# Nanobody variants against YcnE

The target was the bacterial putative monooxygenase YcnE: MLMLMGYIHIDPPDIDAFVRDVQAISLSTKAEEGCLFYGITLDDRPTGRFLVAERWRDEAALTAHLARAETLAFLKTWGDRMKGDLQTYAVMEERPGFD

The starting nanobody, numbered sequentially along its chain, was: QLQLVESGGGLVQAGGSLRLSCTASGFTFIMGWFRQGPGKEREFVASINVPLDRTNYADSVKGRFTISRDNAKNTLYLQMNSLKSEDTAVYYCAATENWRWGPTDSPEDYDYWGKGTRVTVSS

This is the structural model for those sequences.
Amino acid sequence: MLMLMGYIHIDPPDIDAFVRDVQAISLSTKAEEGCLFYGITLDDRPTGRFLVAERWRDEAALTAHLARAETLAFLKTWGDRMKGDLQTYAVMEERPGFD
Amino acid sequence: QLQLVESGGGLVQAGGSLRLSCTASGFTFIMGWFRQGPGKEREFVASINVPLDRTNYADSVKGRFTISRDNAKNTLYLQMNSLKSEDTAVYYCAATENWRWGPTDSPEDYDYWGKGTRVTVSS
Repeated sequence: MLMLMGYIHIDPPDIDAFVRDVQAISLSTKAEEGCLFYGITLDDRPTGRFLVAERWRDEAALTAHLARAETLAFLKTWGDRMKGDLQTYAVMEERPGFD
Repeated sequence: QLQLVESGGGLVQAGGSLRLSCTASGFTFIMGWFRQGPGKEREFVASINVPLDRTNYADSVKGRFTISRDNAKNTLYLQMNSLKSEDTAVYYCAATENWRWGPTDSPEDYDYWGKGTRVTVSS
């Protein structure tokens, strides 16, 4: 299982357009084979900071997602406008959360 | 734990061509080529950012070198044409599993490195 996490920053005037495009791609992304969790959420509006958290079943699932036309179109519009880094983690074990 | 294995280096006459290959053992967002000539520091040659479909080249190789990737084979290529004696170097494949904002032309942008393959250009 793979997990992607981090913060990205969008120029504050562009936040509303970014939120609309994220909502559209999130709907289709959550339906993809091997998408276990997908979230891109406004964390702090004045700085344009978004929290990103994604979980994918395996490398093949993430690779397929990145090759989809909808994903490529989103990245063509926003890829150079998302300032920050996403870290990738290989997750070896998953347990239930707090009871 | 990502392993990178380069191949395709060798001896070539000036004006000739070589194609370098690098196979990655796992997932990568960004791959690139660096080189280190005799008595020189390691320098950027080319990179490819797969999610952005973006390539970047050092000025010294623009128009002569082409970076490409076969996603099905997880293999990076560097096609080197019109080779010059100053292209003589050990060429290193580099990769990161992380998405990074920016041009990705610094060694610090990469987490994994191959052992290198030697290219010698004779006059």

All structures and binding effects here are predictions, and experiments might show something different.

Variant 1. Trp101Phe, in the binder's third binding loop (CDR3), improved the modelled interface. Tryptophan had rested against target Met82, Lys83 and Gly84. Phenylalanine kept Met82 and the backbone hydrogen bond to Gly84, gave up a bond to Asp85, and reached Ile8 and Leu86. These more hydrophobic neighbours may have outweighed the losses, including contacts at binder Phe29 and Asn98. This became the working design.

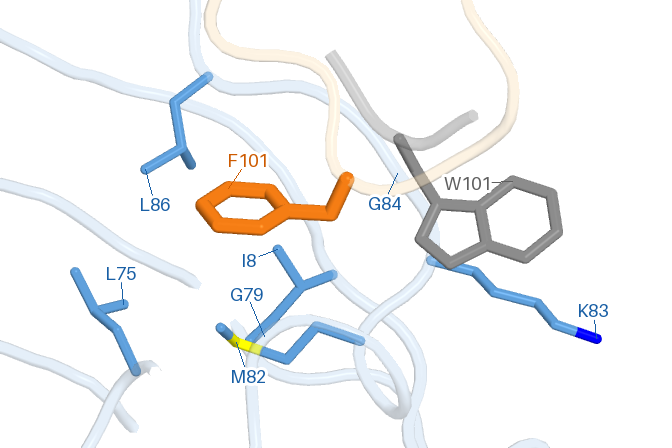
Trp101Phe, with the old side chain in gray, the new in orange, and target Ile8, Met82, Gly84, Leu86 and their neighbours in blue. Only one of the repeated predictions is pictured each time, with dashes for its possible hydrogen bonds; the text counts only contacts that most of the models share.

Variant 2. Pro51Val, in the binder's CDR2, brought a predicted loss. Both residues touched Leu66 on a target helix, but binder Trp99 lost its packing against target Leu86. Proline restricts the backbone and may have held the loop in a useful shape, so it stayed.

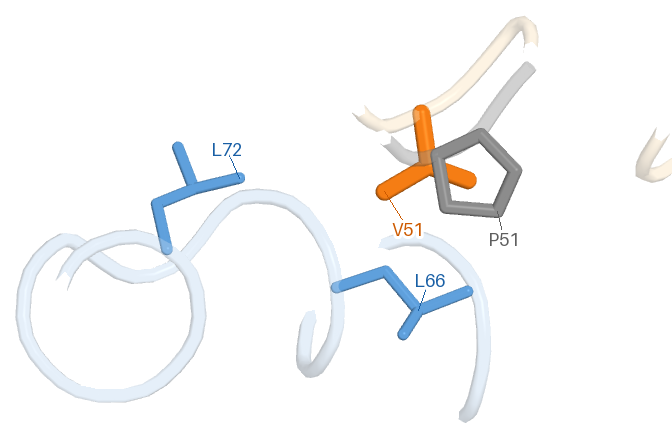
Pro51Val beside target Leu66 and Leu72.

Variant 3. Phe27Pro, in the binder's CDR1, was predicted to weaken binding and was dropped. Either residue lay against target Glu59, and binder Phe29, Leu52 and Phe101 even gained contacts, so the contacts did not explain the loss.

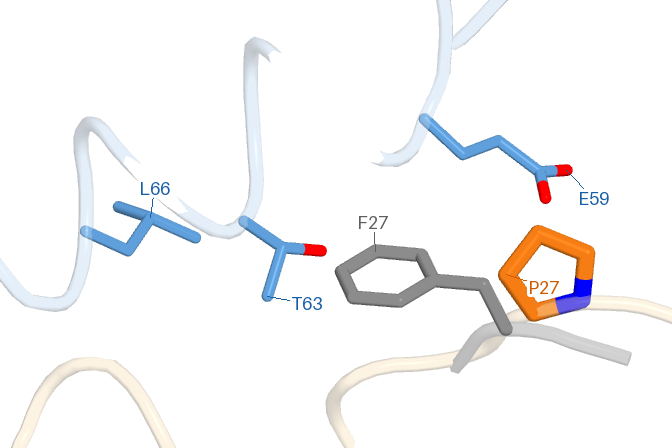
Phe27Pro with target Glu59, Thr63 and Leu66.

Variant 4. With Phe101Ile, the modelled interface deteriorated sharply. Phenylalanine had nestled among target Ile8, Met82 and Leu86, whereas the isoleucine variant could not be placed reliably. Hydrophobicity alone was apparently insufficient where a flat aromatic ring had fitted, and phenylalanine was retained.

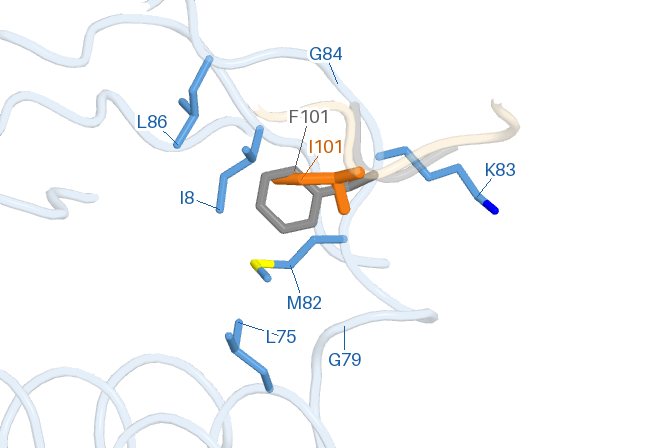
Phe101Ile among target Ile8, Met82, Gly84 and Leu86.

Variant 5. Pro51Met produced a large predicted loss and was discarded. Proline had touched target Leu66, but with methionine no dependable binding arrangement emerged. A long, flexible side chain may have been a poor substitute for a compact, rigid ring.

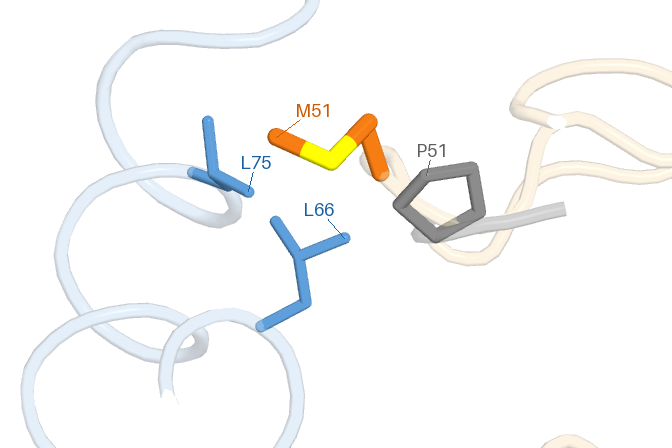
Pro51Met near target Leu66 and Leu75.

Variant 6. Phe29His, in CDR1, was predicted to weaken binding greatly. Phenylalanine had leaned on Leu4 in a target strand, and histidine left the binder's position uncertain. Its more polar ring probably suited this hydrophobic surface less well, and the working design kept Phe29.

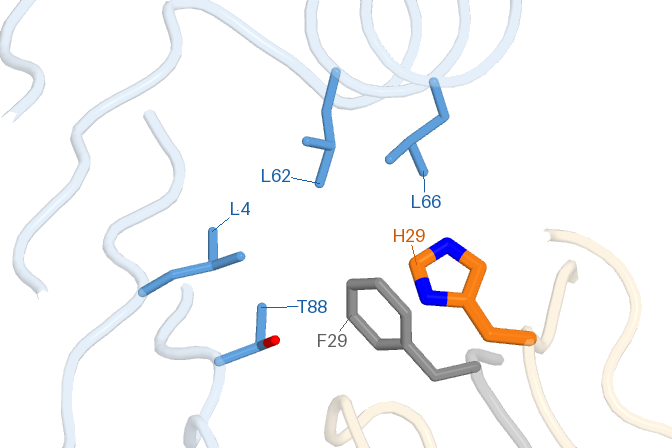
Phe29His with target Leu4, Leu62, Leu66 and Thr88.

Variant 7. Leu52Phe, in CDR2, made the modelled interface deteriorate. Leucine had met Leu75 on a target helix, while phenylalanine found no consistent partner. The bulkier ring perhaps did not fit there, and leucine remained.

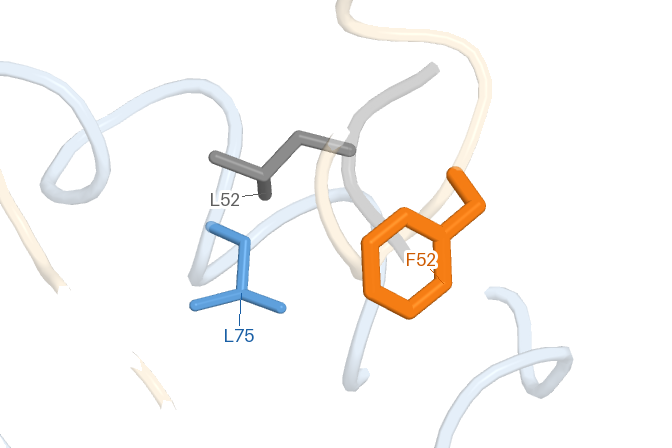
Leu52Phe beside target Leu75.

Variant 8. Phe27Asp gave a large predicted loss and was set aside. The ring had lain against target Glu59, and the aspartate variant yielded no trustworthy model of the complex. Removing a broad nonpolar surface and putting a negative charge near that glutamate could both have contributed.

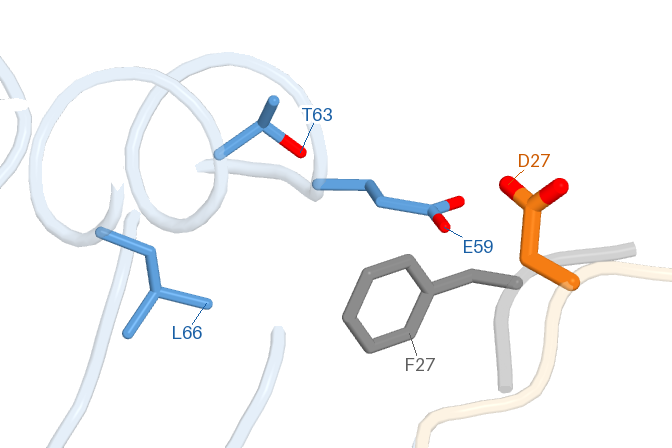
Phe27Asp near target Glu59, Thr63 and Leu66.

Variant 9. Pro51Thr was predicted to weaken binding. Threonine preserved the contact with target Leu66, while binder Phe29 regained Leu66 and binder Asn98 regained a hydrogen bond to the backbone of target Thr88. The contacts therefore offered no explanation, although lost rigidity would fit all three replacements of Pro51. Proline again stayed.

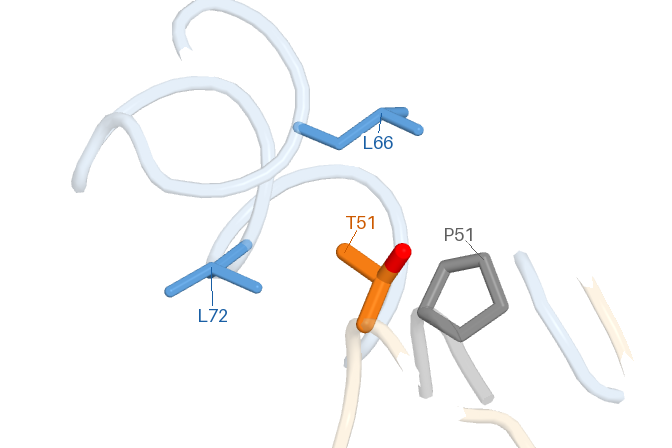
Pro51Thr with target Leu66 and Leu72.

Variant 10. After Arg100Asp, in CDR3, the modelled interface deteriorated severely. Arginine had lain against target Asp85 and formed a salt bridge with it, whereas the variant had no reliable bound position. Reversing the charge probably turned attraction into repulsion, and arginine was kept.

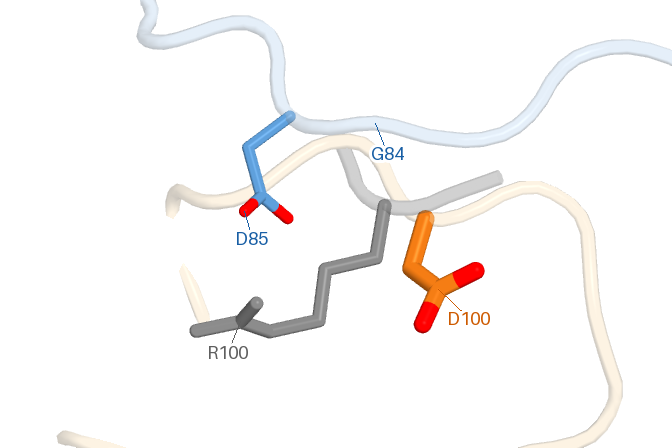
Arg100Asp beside target Gly84 and Asp85.

Variant 11. Trp99Phe, in CDR3, brought a predicted gain and entered the working design. Tryptophan had touched target Leu66, Leu75 and Leu86. Phenylalanine kept only Leu86 in this model, including the hydrogen bond between their backbones. Meanwhile, binder Phe29 recovered target Leu66, and binder Asn98 bonded again to the backbone of target Thr88. The smaller ring may have let its neighbours settle closer.

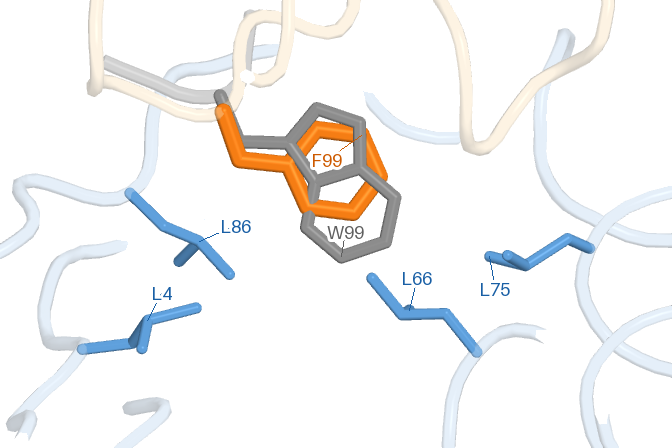
Trp99Phe among target Leu4, Leu66, Leu75 and Leu86.

Variant 12. Asn98Thr was predicted to strengthen binding and was carried forward. Asparagine had touched target Gln87 and hydrogen-bonded to the Thr88 backbone. Threonine lay against both Asp85 and Gln87 and bonded to Gln87 instead. Its branched side chain favors an extended backbone, which may have suited this stretch alongside a target strand.

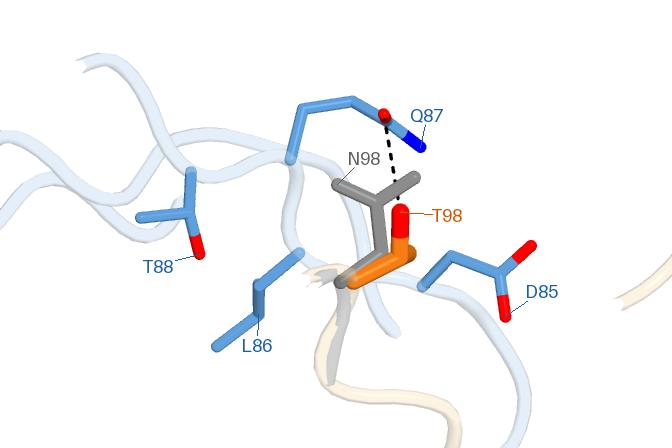
Asn98Thr alongside target Asp85, Leu86, Gln87 and Thr88.

Variant 13. Phe99Glu caused a large predicted loss and was rejected. Glutamate retained both the packing and the backbone bond with target Leu86, and binder Phe101 added a contact with target Lys83. The contacts alone did not account for the loss, but placing a charge among leucines probably carried a heavy cost in shedding water.

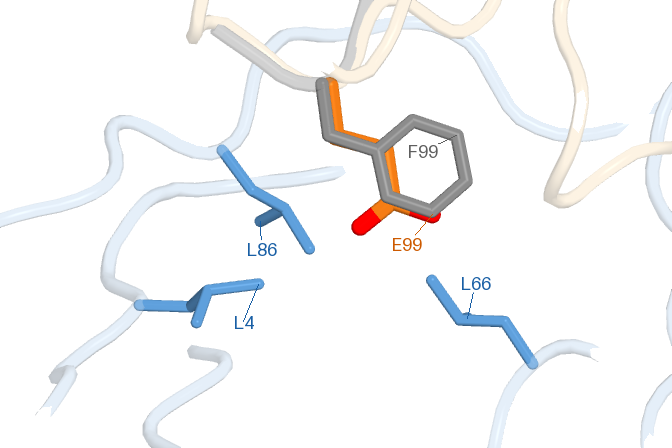
Phe99Glu with target Leu4, Leu66 and Leu86.

Variant 14. With Glu97Thr, in CDR3, the modelled interface improved, and the replacement joined the working design. Both residues hydrogen-bonded through their backbone to target Thr88, so no new contact explained the gain. Threonine's preference for strands, or the removal of a negative charge, might have helped.

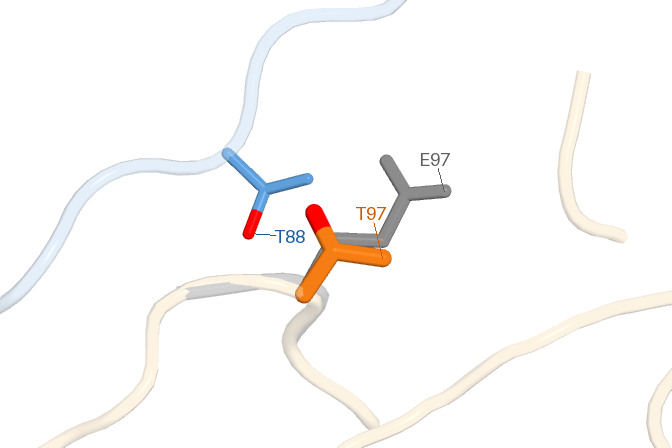
Glu97Thr beside target Thr88.

Variant 15. Phe99Val led to a predicted loss and was not kept. In the working design, Phe99 now reached target Leu75 as well as Leu86. Valine held on to Leu86 and its backbone bond but missed Leu75, presumably being too short. Binder Arg100 also lost its packing against target Asp85, although binder Phe29 picked up target Thr88.

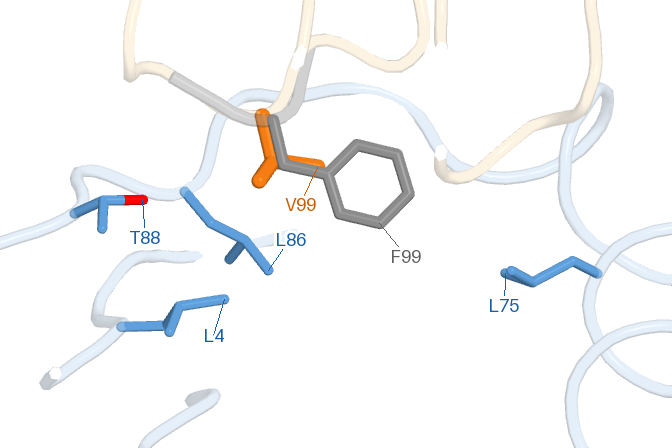
Phe99Val among target Leu4, Leu75, Leu86 and Thr88.

Variant 16. Phe99Asn was predicted to weaken binding drastically, so phenylalanine stayed. The ring had spanned target Leu75 and Leu86, while asparagine left the complex without a convincing arrangement. As with glutamate, a polar side chain seemed ill suited to these leucines.

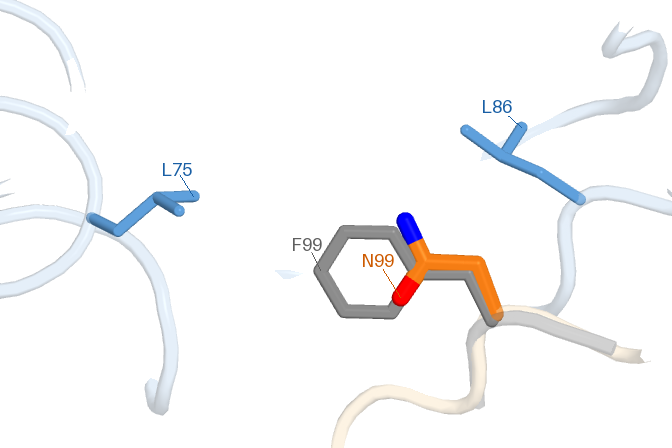
Phe99Asn near target Leu75 and Leu86.

The best design overall was variant 14, which combined Glu97Thr, Asn98Thr, Trp99Phe and Trp101Phe. It showed a large predicted gain over the start, and its interface was modelled with confidence.

Its sequence was: QLQLVESGGGLVQAGGSLRLSCTASGFTFIMGWFRQGPGKEREFVASINVPLDRTNYADSVKGRFTISRDNAKNTLYLQMNSLKSEDTAVYYCAATTTFRFGPTDSPEDYDYWGKGTRVTVSS

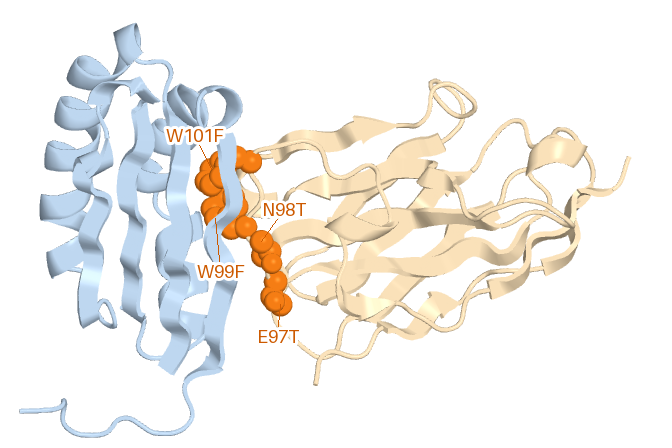
The whole final complex, with the target in pale blue, the binder in pale orange, and side chains that differ from the start as orange spheres.

Against YcnE, the predictions favored a CDR3 running along the target strand from Gly84 to Thr88, held by backbone hydrogen bonds from binder positions 97, 99 and 101. Threonine was preferred at 97 and 98, and arginine at 100 paired with target Asp85. Phenylalanine was the best residue tried at both 99 and 101, ahead of larger tryptophan and smaller aliphatic side chains, and together the two rings covered target Ile8, Leu75, Met82 and Leu86.

Along the target helices, the models favored binder Phe27 against Glu59 and Leu62, binder Phe29 and Pro51 against Leu66, and binder Leu52 against Leu75 and Gly79. Binder Arg54 formed a salt bridge with target Asp80, though it was never varied. The predictions argued against negative charge at binder positions 27, 99 or 100, polar replacements at 29 or 99, proline at 27, a bulky ring at 52, and giving up Pro51.